Reading an antibody interface on a bacterial VOC domain protein

The starting design is an antibody Fv, with a heavy chain (HC) and a light chain (LC), set against a bacterial VOC domain-containing protein. The model cannot place it on that target with confidence. All structures and outcomes here are computed: plausible forecasts that no experiment has checked.

Target: MPRPTIRHLALYARDPQALARFYREHFAMDVILTDPEGNHFLGDGYLTLALLKLQMAGEAPVGMNHFGFHISDAARTCAELSDAGLEQPALRASKRPFAEYRAIDPEGNWFDLSEHGYGIP

Starting design: VH: QVQLVQSGAEVKKPGASVKVSCKASGYGFINAFLNWVRQATGQGLEWMGGMDLGAGKAGYAQKFQGRVTMTTNTAISTAYMELSSLRSEDTAVYYCVRIQFFPTSDDFFILTDPWGQGTLVTVSS VL: QSVLTQPPSASGTPGQRVTISCSGSSSNTGGYTVSWYQQLPGTAPKLLIYSNKYRLSGVPDRFSGSKSGTSASLAIGGLQSEDEADYYCAAWGGSDTDDWVFGGGTRLTVL

This is the structural model for those sequences.
Amino acid sequence: MPRPTIRHLALYARDPQALARFYREHFAMDVILTDPEGNHFLGDGYLTLALLKLQMAGEAPVGMNHFGFHISDAARTCAELSDAGLEQPALRASKRPFAEYRAIDPEGNWFDLSEHGYGIP
Amino acid sequence: QVQLVQSGAEVKKPGASVKVSCKASGYGFINAFLNWVRQATGQGLEWMGGMDLGAGKAGYAQKFQGRVTMTTNTAISTAYMELSSLRSEDTAVYYCVRIQFFPTSDDFFILTDPWGQGTLVTVSS
Amino acid sequence: QSVLTQPPSASGTPGQRVTISCSGSSSNTGGYTVSWYQQLPGTAPKLLIYSNKYRLSGVPDRFSGSKSGTSASLAIGGLQSEDEADYYCAAWGGSDTDDWVFGGGTRLTVL
């Protein structure tokens, strides 16, 4: 079975536009989508980097919101995590092509599990 | 800036197969979902299936399961849709469509652009 | 389990506001995402509204989308003659069997 890979990272930012400019200018990332909520979504051909707009001061600290693994067998991975004593990854309510499960690591960090690739340019 | 350019019109007899190509130009072929939608003359849009280009997996609409195959040649940024056992009611314009998904904290966005220009497939005896 | 129902036609005069509905055929038990497309005669569909309510870059702000429960709406304010087209809704995740389903389309006539 192929080794899991990290394909998605989401950061909270107070000024996603300025932060997107930083990554575009210094690391040649492409801005793929800017939505009306102020979120910016960047890519480098492998990783999707989401810069999530904090709407209110103090809403949450800046920094990592979550990351996502591309995995080959979500059912097996979910079972292994449960056997290790972790809370079972939560299946998302709607049918979706990626990030099918949301999970929490032993330190409380959120991550997604997906059998599908993360569709980026 | 990304464009999807499809192969030209086809005329086929009942019982034959057709293979339509969809070539991406510009950025964005790798790690995208490419879908196929058809439209019979004067009729609505009908999803046929889609392929996760990053994972190399295809999913097909129930109506076409067993008759449709979707494949890629990533070296030339081209996707293919093959429909077999053609009937007159398969006469339609066939479109390829790029779909991108963007996760947020609790949700996601879906963009369904661009569309290819369409490929007319006519099935007649 | 969903079949998206649109009125087959709609009409308005220049300057009016027109609303096109898109209704699911059964109750929604989970979230699903609606998009709206404009199709001019002889052309491929073009995305107008994604994720229920967001306009694609370059789409005039007189186009707006909304969703409540199993029903979605496209509103076109300040109707113009170039708005005469076929309009489709589509839902991702709106069917038990198919990932992406389309409504039957609405032909908008500008009188």

Residues are numbered sequentially along each chain, not by an antibody scheme. Each candidate is made from, and compared with, the template, meaning the best design so far.

What does HC D52S/S105R/F109G do? It removes a charge from CDR-H2, and in CDR-H3 adds a charge and deletes a ring, all at positions without reliable contacts.

Prediction: The candidate ranks worse and is dropped. Its placement is still uncertain, so contacts cannot say why.

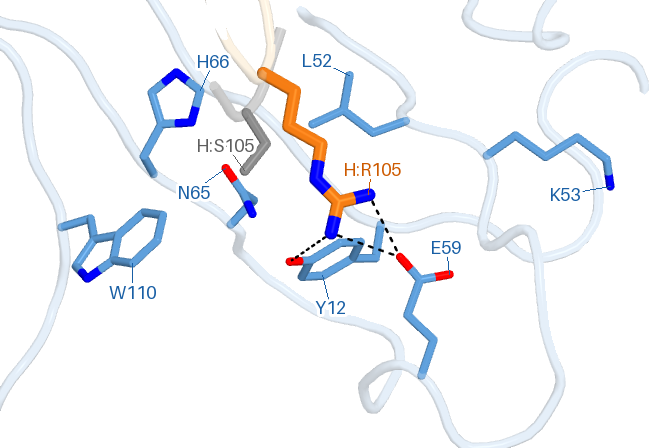
HC S105R near target Y12, L52, N65 and W110; in close-ups the old side chain is gray, the new one orange and the target blue. The close-ups each come from a single predicted structure, whose polar contacts are dashed; a bond that most other predictions lack is treated as absent in the text.

How about HC F101L/T104S with LC D99S? These mutations shrink side chains in the two CDR3 loops, again with no known partners.

Prediction: Computed binding goes down, and the template stays. No dependable pose emerges to explain the loss.

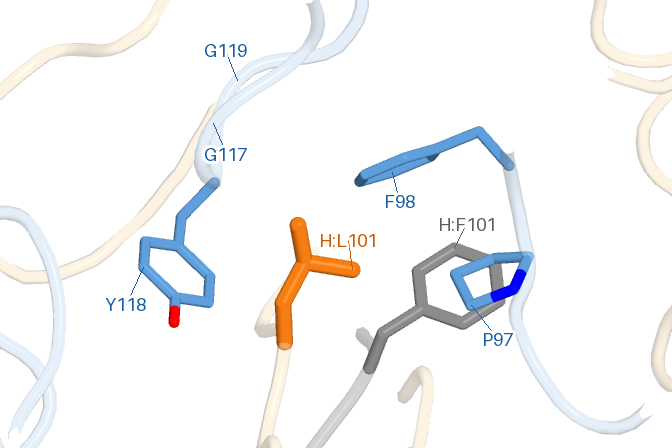
HC F101L with target P97, F98 and Y118.

What if two small CDR-H1 residues, neither with an established contact, become long and positive through HC G28R/A32K?

Prediction: The ranking is about the same. The antibody remains unsettled, and neither mutation is kept.

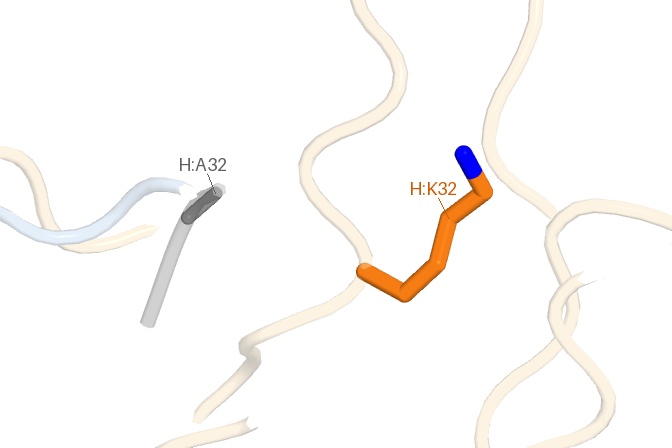
HC A32K, with the old binder laid onto the new pose and no target residue close enough to draw.

What follows from HC K57Y alone? This CDR-H2 lysine, so far without a defined partner, gives way to an aromatic ring.

Prediction: Computed binding goes up, and this becomes the template. A credible pose now appears, with HC Y57 against target H116. A fairly rigid ring probably offers that histidine a better surface than a flexible, charged lysine does.

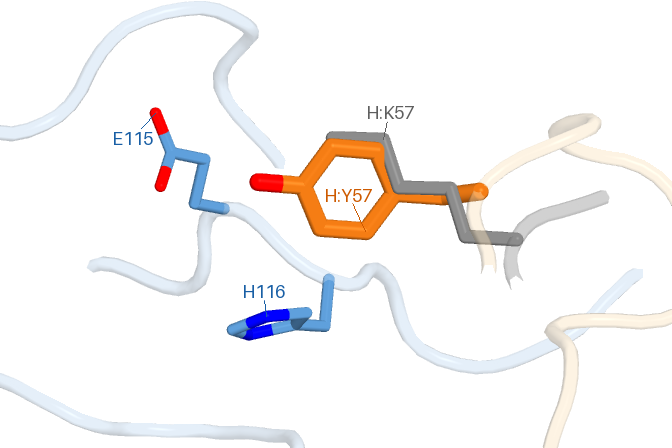
HC K57Y beside target E115 and H116.

Where does HC I30K/F33Y/F108Y lead? In CDR-H1, I30 lies against target I32, G43, G45 and T48, and F33 against target P97 and H116. In CDR-H3, F108 meets target R96 and F98.

Prediction: It ranks far worse and is discarded. The pose becomes unreliable. Three nonpolar side chains gain polar groups at once, which may be costly, but none can be singled out.

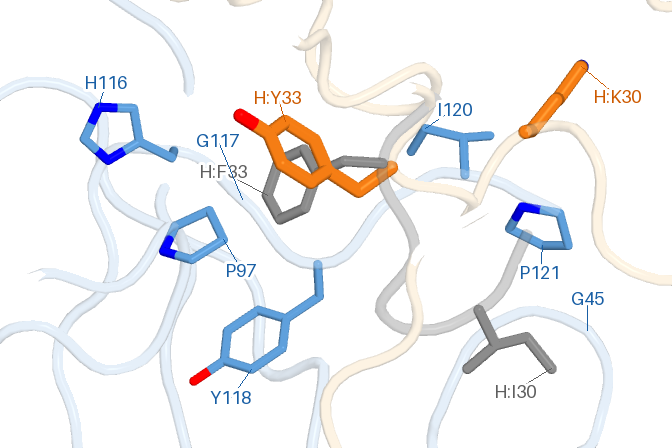
HC I30K/F33Y laid onto the earlier design's pose, near target G45, P97, H116 and Y118.

And HC L53V/F101W with LC G93S? HC L53 in CDR-H2 only grazes target I120, and LC G93 in CDR-L3 brushes target S94 and K95. HC F101 rests on target P97 and F98.

Prediction: Computed binding goes down sharply, so the template stands. The model can no longer place the antibody. Tryptophan may crowd the loop carrying target F98, though the other mutations could also be responsible.

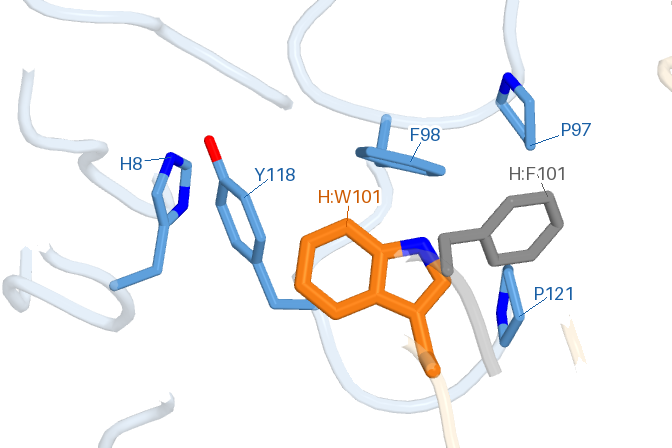
HC F101W among target H8, P97, F98 and Y118.

What comes of HC I30K/F102L/F109H? I30 still meets target I32, G43, G45 and T48. In CDR-H3, F102 covers target I32, L33 and F41, while F109 lies against target D35 and F41.

Prediction: This candidate ranks far better and is the new template. HC L102 keeps the same hydrophobic partners. HC H109 contacts target L33, D35 and F41 and hydrogen-bonds to D35, while HC K30 only skims target G45, Y118 and I120. HC N31 trades its hydrogen bonds to target T48 and Y118 for one to the G45 backbone, and LC Y50 reaches target L33.

Histidine plausibly suits a spot that wants both a ring and a partner for aspartate, although the credit belongs to the set. Evidently I30K is tolerable in this company.

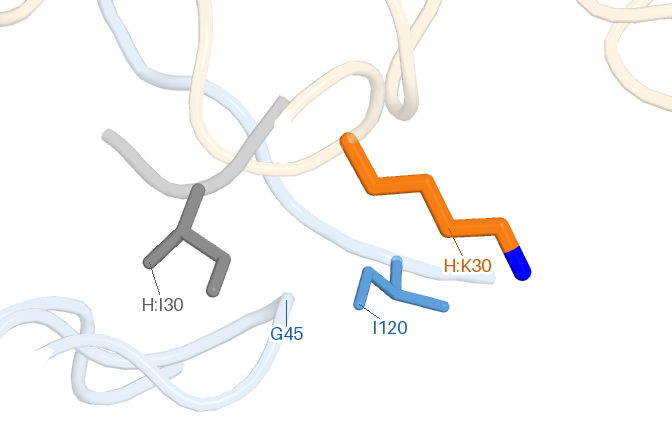
HC I30K near target G45 and I120, with the old binder laid onto the new pose.

How much does HC N31D matter? This CDR-H1 asparagine touches target G45 and hydrogen-bonds to the backbone of target G45 and Y46.

Prediction: Computed binding holds about level, and asparagine stays. HC D31 still touches target G45 but loses the hydrogen bonds, as might be expected without an amide to donate them. Those bonds seem to contribute little overall.

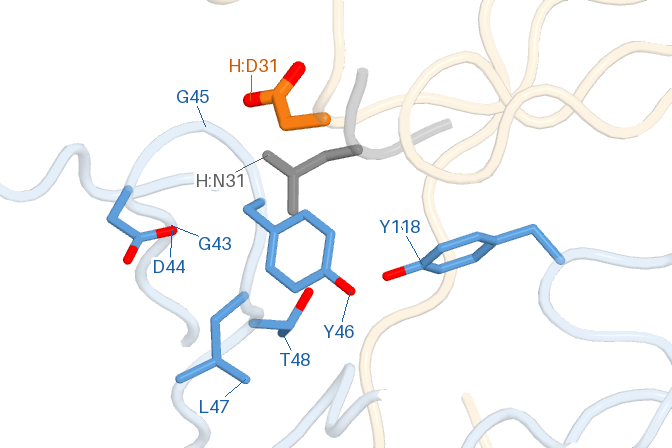
HC N31D beside target G45, Y46 and T48.

What happens with HC Y27F/L102K/S105T? Y27 in CDR-H1 leans on target D44 and G45, L102 covers target I32, L33 and F41, and the backbone of S105 hydrogen-bonds to target R102.

Prediction: It ranks worse and is set aside. HC F27 has no lasting contact, and HC K102 loses target L33 while hydrogen-bonding to target T48. HC T105 keeps the backbone bond, touches target W110 and hydrogen-bonds to target N65. The salt bridge from HC D107 to target R96 disappears. A charge on the hydrophobic patch is a likely cost, though it is not tested alone.

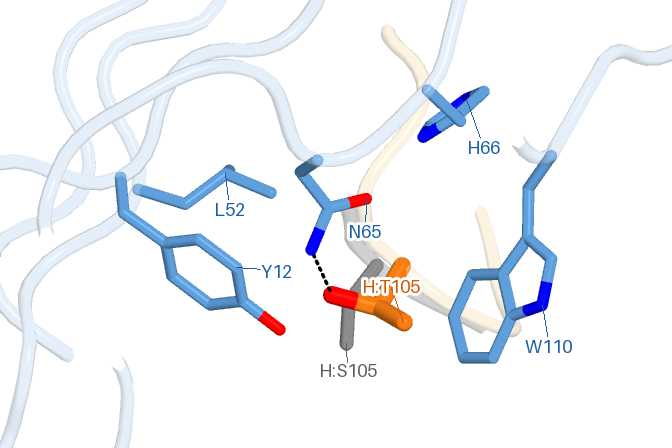
HC S105T with target Y12, L52, N65 and W110.

What is the effect of LC Y54L? This CDR-L2 tyrosine rests on target P36 and hydrogen-bonds to target E37.

Prediction: There is little change in rank, and the template is retained. LC L54 keeps target P36 but has no hydroxyl for E37. Meanwhile LC D96 forms a salt bridge with target K95, and HC F108 reaches target P97. The lost bond may be minor, or offset by these gains.

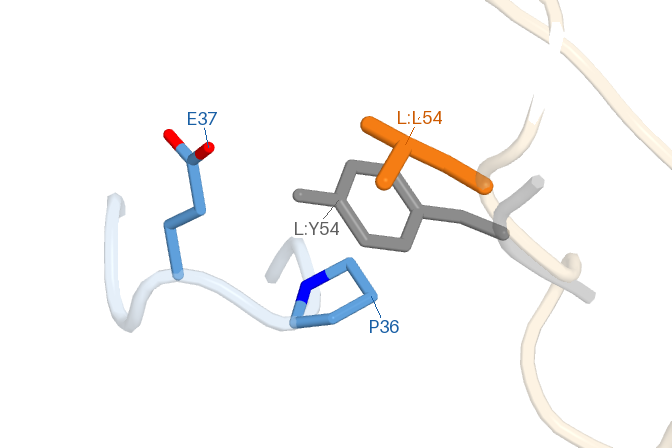
LC Y54L next to target P36 and E37.

What about HC P103G? This CDR-H3 proline sits against target H8 and T48, both on strands.

Prediction: Computed binding goes down, so proline remains. HC G103 makes only faint contact with target H8, F41, A50, L52 and F98. Some packing is gained elsewhere, but HC N31, D106 and D107 lose their bonds to target G45, R92 and R96, respectively. Proline probably both fills the space and braces the loop, whereas glycine loosens it.

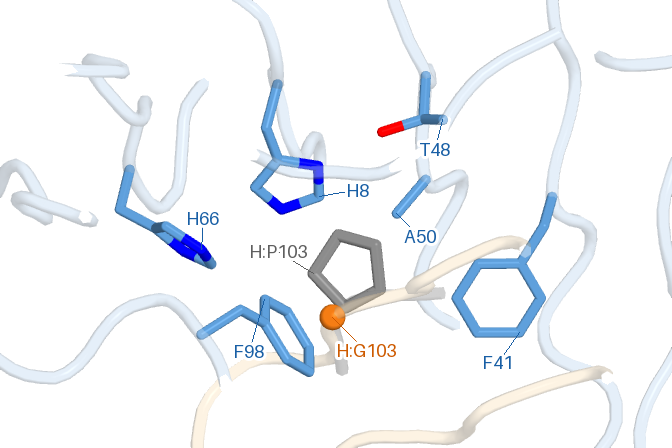
HC P103G among target H8, F41, T48 and A50.

How does HC N31F/L102W/P103Y fare? Large rings replace N31, bonded to the target G45 and Y46 backbone, L102, on target I32, L33 and F41, and P103, on target H8 and T48.

Prediction: The candidate ranks far worse and is not kept. No trustworthy pose survives. Crowding against the strands is a reasonable guess, as is the loss of proline's stiffness, but the mutations cannot be separated.

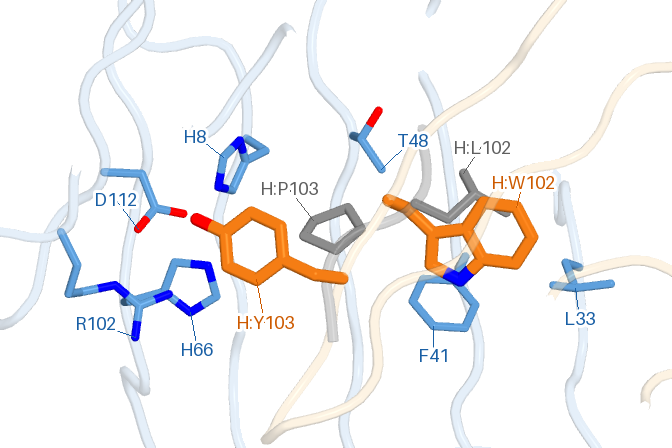
HC L102W/P103Y laid onto the earlier design's pose, near target H8, L33, F41 and T48.

What does HC L111Y change? This leucine, late in CDR-H3, contacts target L33.

Prediction: Computed binding is essentially unchanged, and leucine is retained. HC Y111 spans target I32 and L33, and LC Y50 gains target D35. However, HC H109 loses target L33 and HC N31 loses its bond to target G45. The ring seems to redistribute contacts with no net benefit.

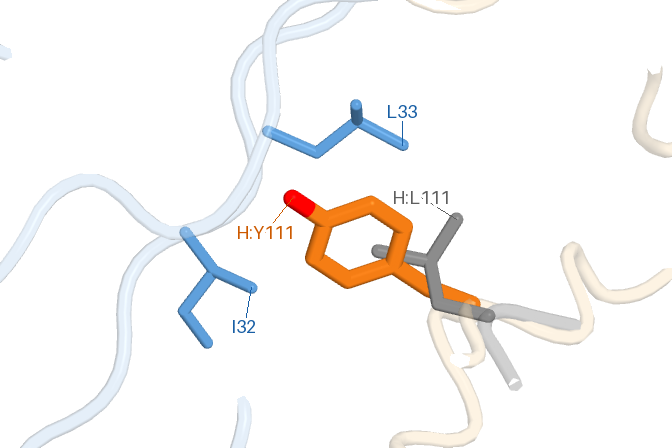
HC L111Y against target I32 and L33.

Now, what of HC F33Y/S105A? In this template F33 has no persistent target contact, and S105 holds target R102 through its backbone.

Prediction: The pair ranks better and becomes the template. HC Y33 meets target F98, and HC A105 preserves the backbone bond, which needs no serine hydroxyl. HC N31 gains a backbone-to-backbone bond with target I120, and HC Q100 reaches target P121. The aromatic contact may help, but either mutation could drive the gain. F33Y also appeared in a set that ranked far worse, so context appears to matter.

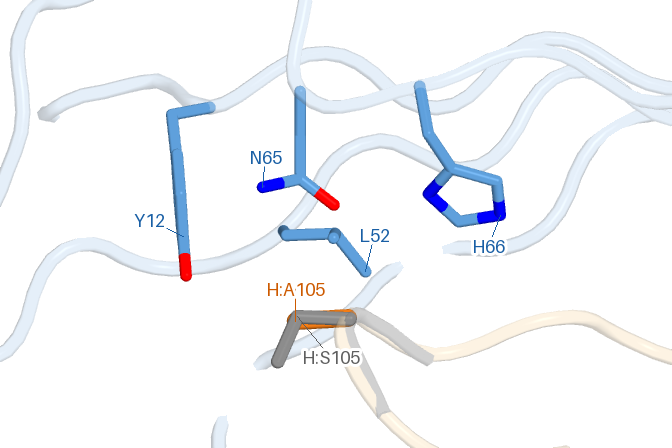
HC S105A near target Y12, L52, N65 and H66.

What results from HC D107I/F108I? In CDR-H3, D107 forms a salt bridge with target R96, and F108 nestles against target R96, F98 and A99.

Prediction: Computed binding goes down steeply, and the template stands. HC I107 merely grazes target R92, and HC I108 shifts to target R92 and E100. HC F101 and P103 pick up target Y118, but the links to target R102, I120 and P121 made by HC A105, N31 and Q100 are lost. Removing both the charge and the ring probably releases the loop around target R96 and lets the interface slip.

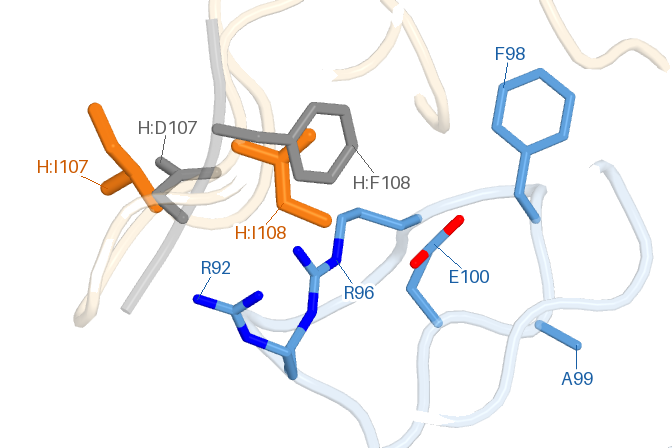
HC D107I/F108I with target R92, R96, F98 and E100.

The best design overall carries HC I30K/F33Y/K57Y/F102L/S105A/F109H and an unchanged LC. It ranks far better than the start, with a confidently modelled interface.

Final design: VH: QVQLVQSGAEVKKPGASVKVSCKASGYGFKNAYLNWVRQATGQGLEWMGGMDLGAGYAGYAQKFQGRVTMTTNTAISTAYMELSSLRSEDTAVYYCVRIQFLPTADDFHILTDPWGQGTLVTVSS VL: QSVLTQPPSASGTPGQRVTISCSGSSSNTGGYTVSWYQQLPGTAPKLLIYSNKYRLSGVPDRFSGSKSGTSASLAIGGLQSEDEADYYCAAWGGSDTDDWVFGGGTRLTVL

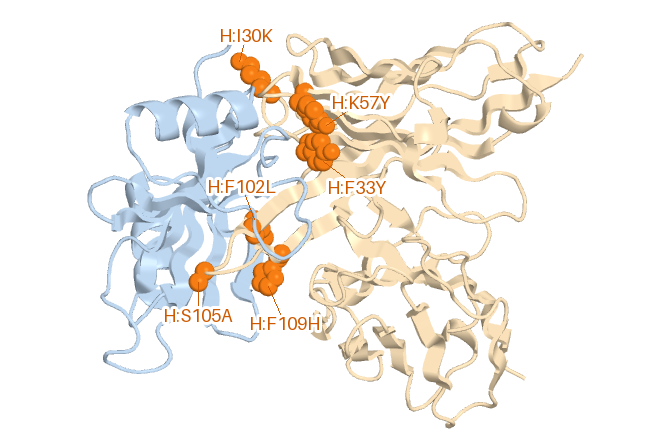
The whole final complex, with the target pale blue, the binder pale orange and side chains that differ from the start as orange spheres.

What, then, does this target want? The predictions favor an interface carried mainly by CDR-H3. On the strands, that means leucine at HC 102 for target I32, L33 and F41, proline at HC 103 for target H8 and T48, and histidine at HC 109 for target D35. At the neighboring loop, they favor an acid at HC 107 for target R96, and aromatic rings at HC 33, 101 and 108 around target F98. Small alanine suffices at HC 105, where the backbone does the bonding, and tyrosine at HC 57 suits target H116. Only the preferences at HC 57 and 103 rest on single mutations.

HC 31, HC 111 and LC 54 each tolerate the one substitution tested alone there. The predictions argue against glycine at HC 103 and, from combined mutations, against a charge at HC 102, bulky rings at HC 102 and 103 together, and stripping the acid and ring from HC 107 and 108.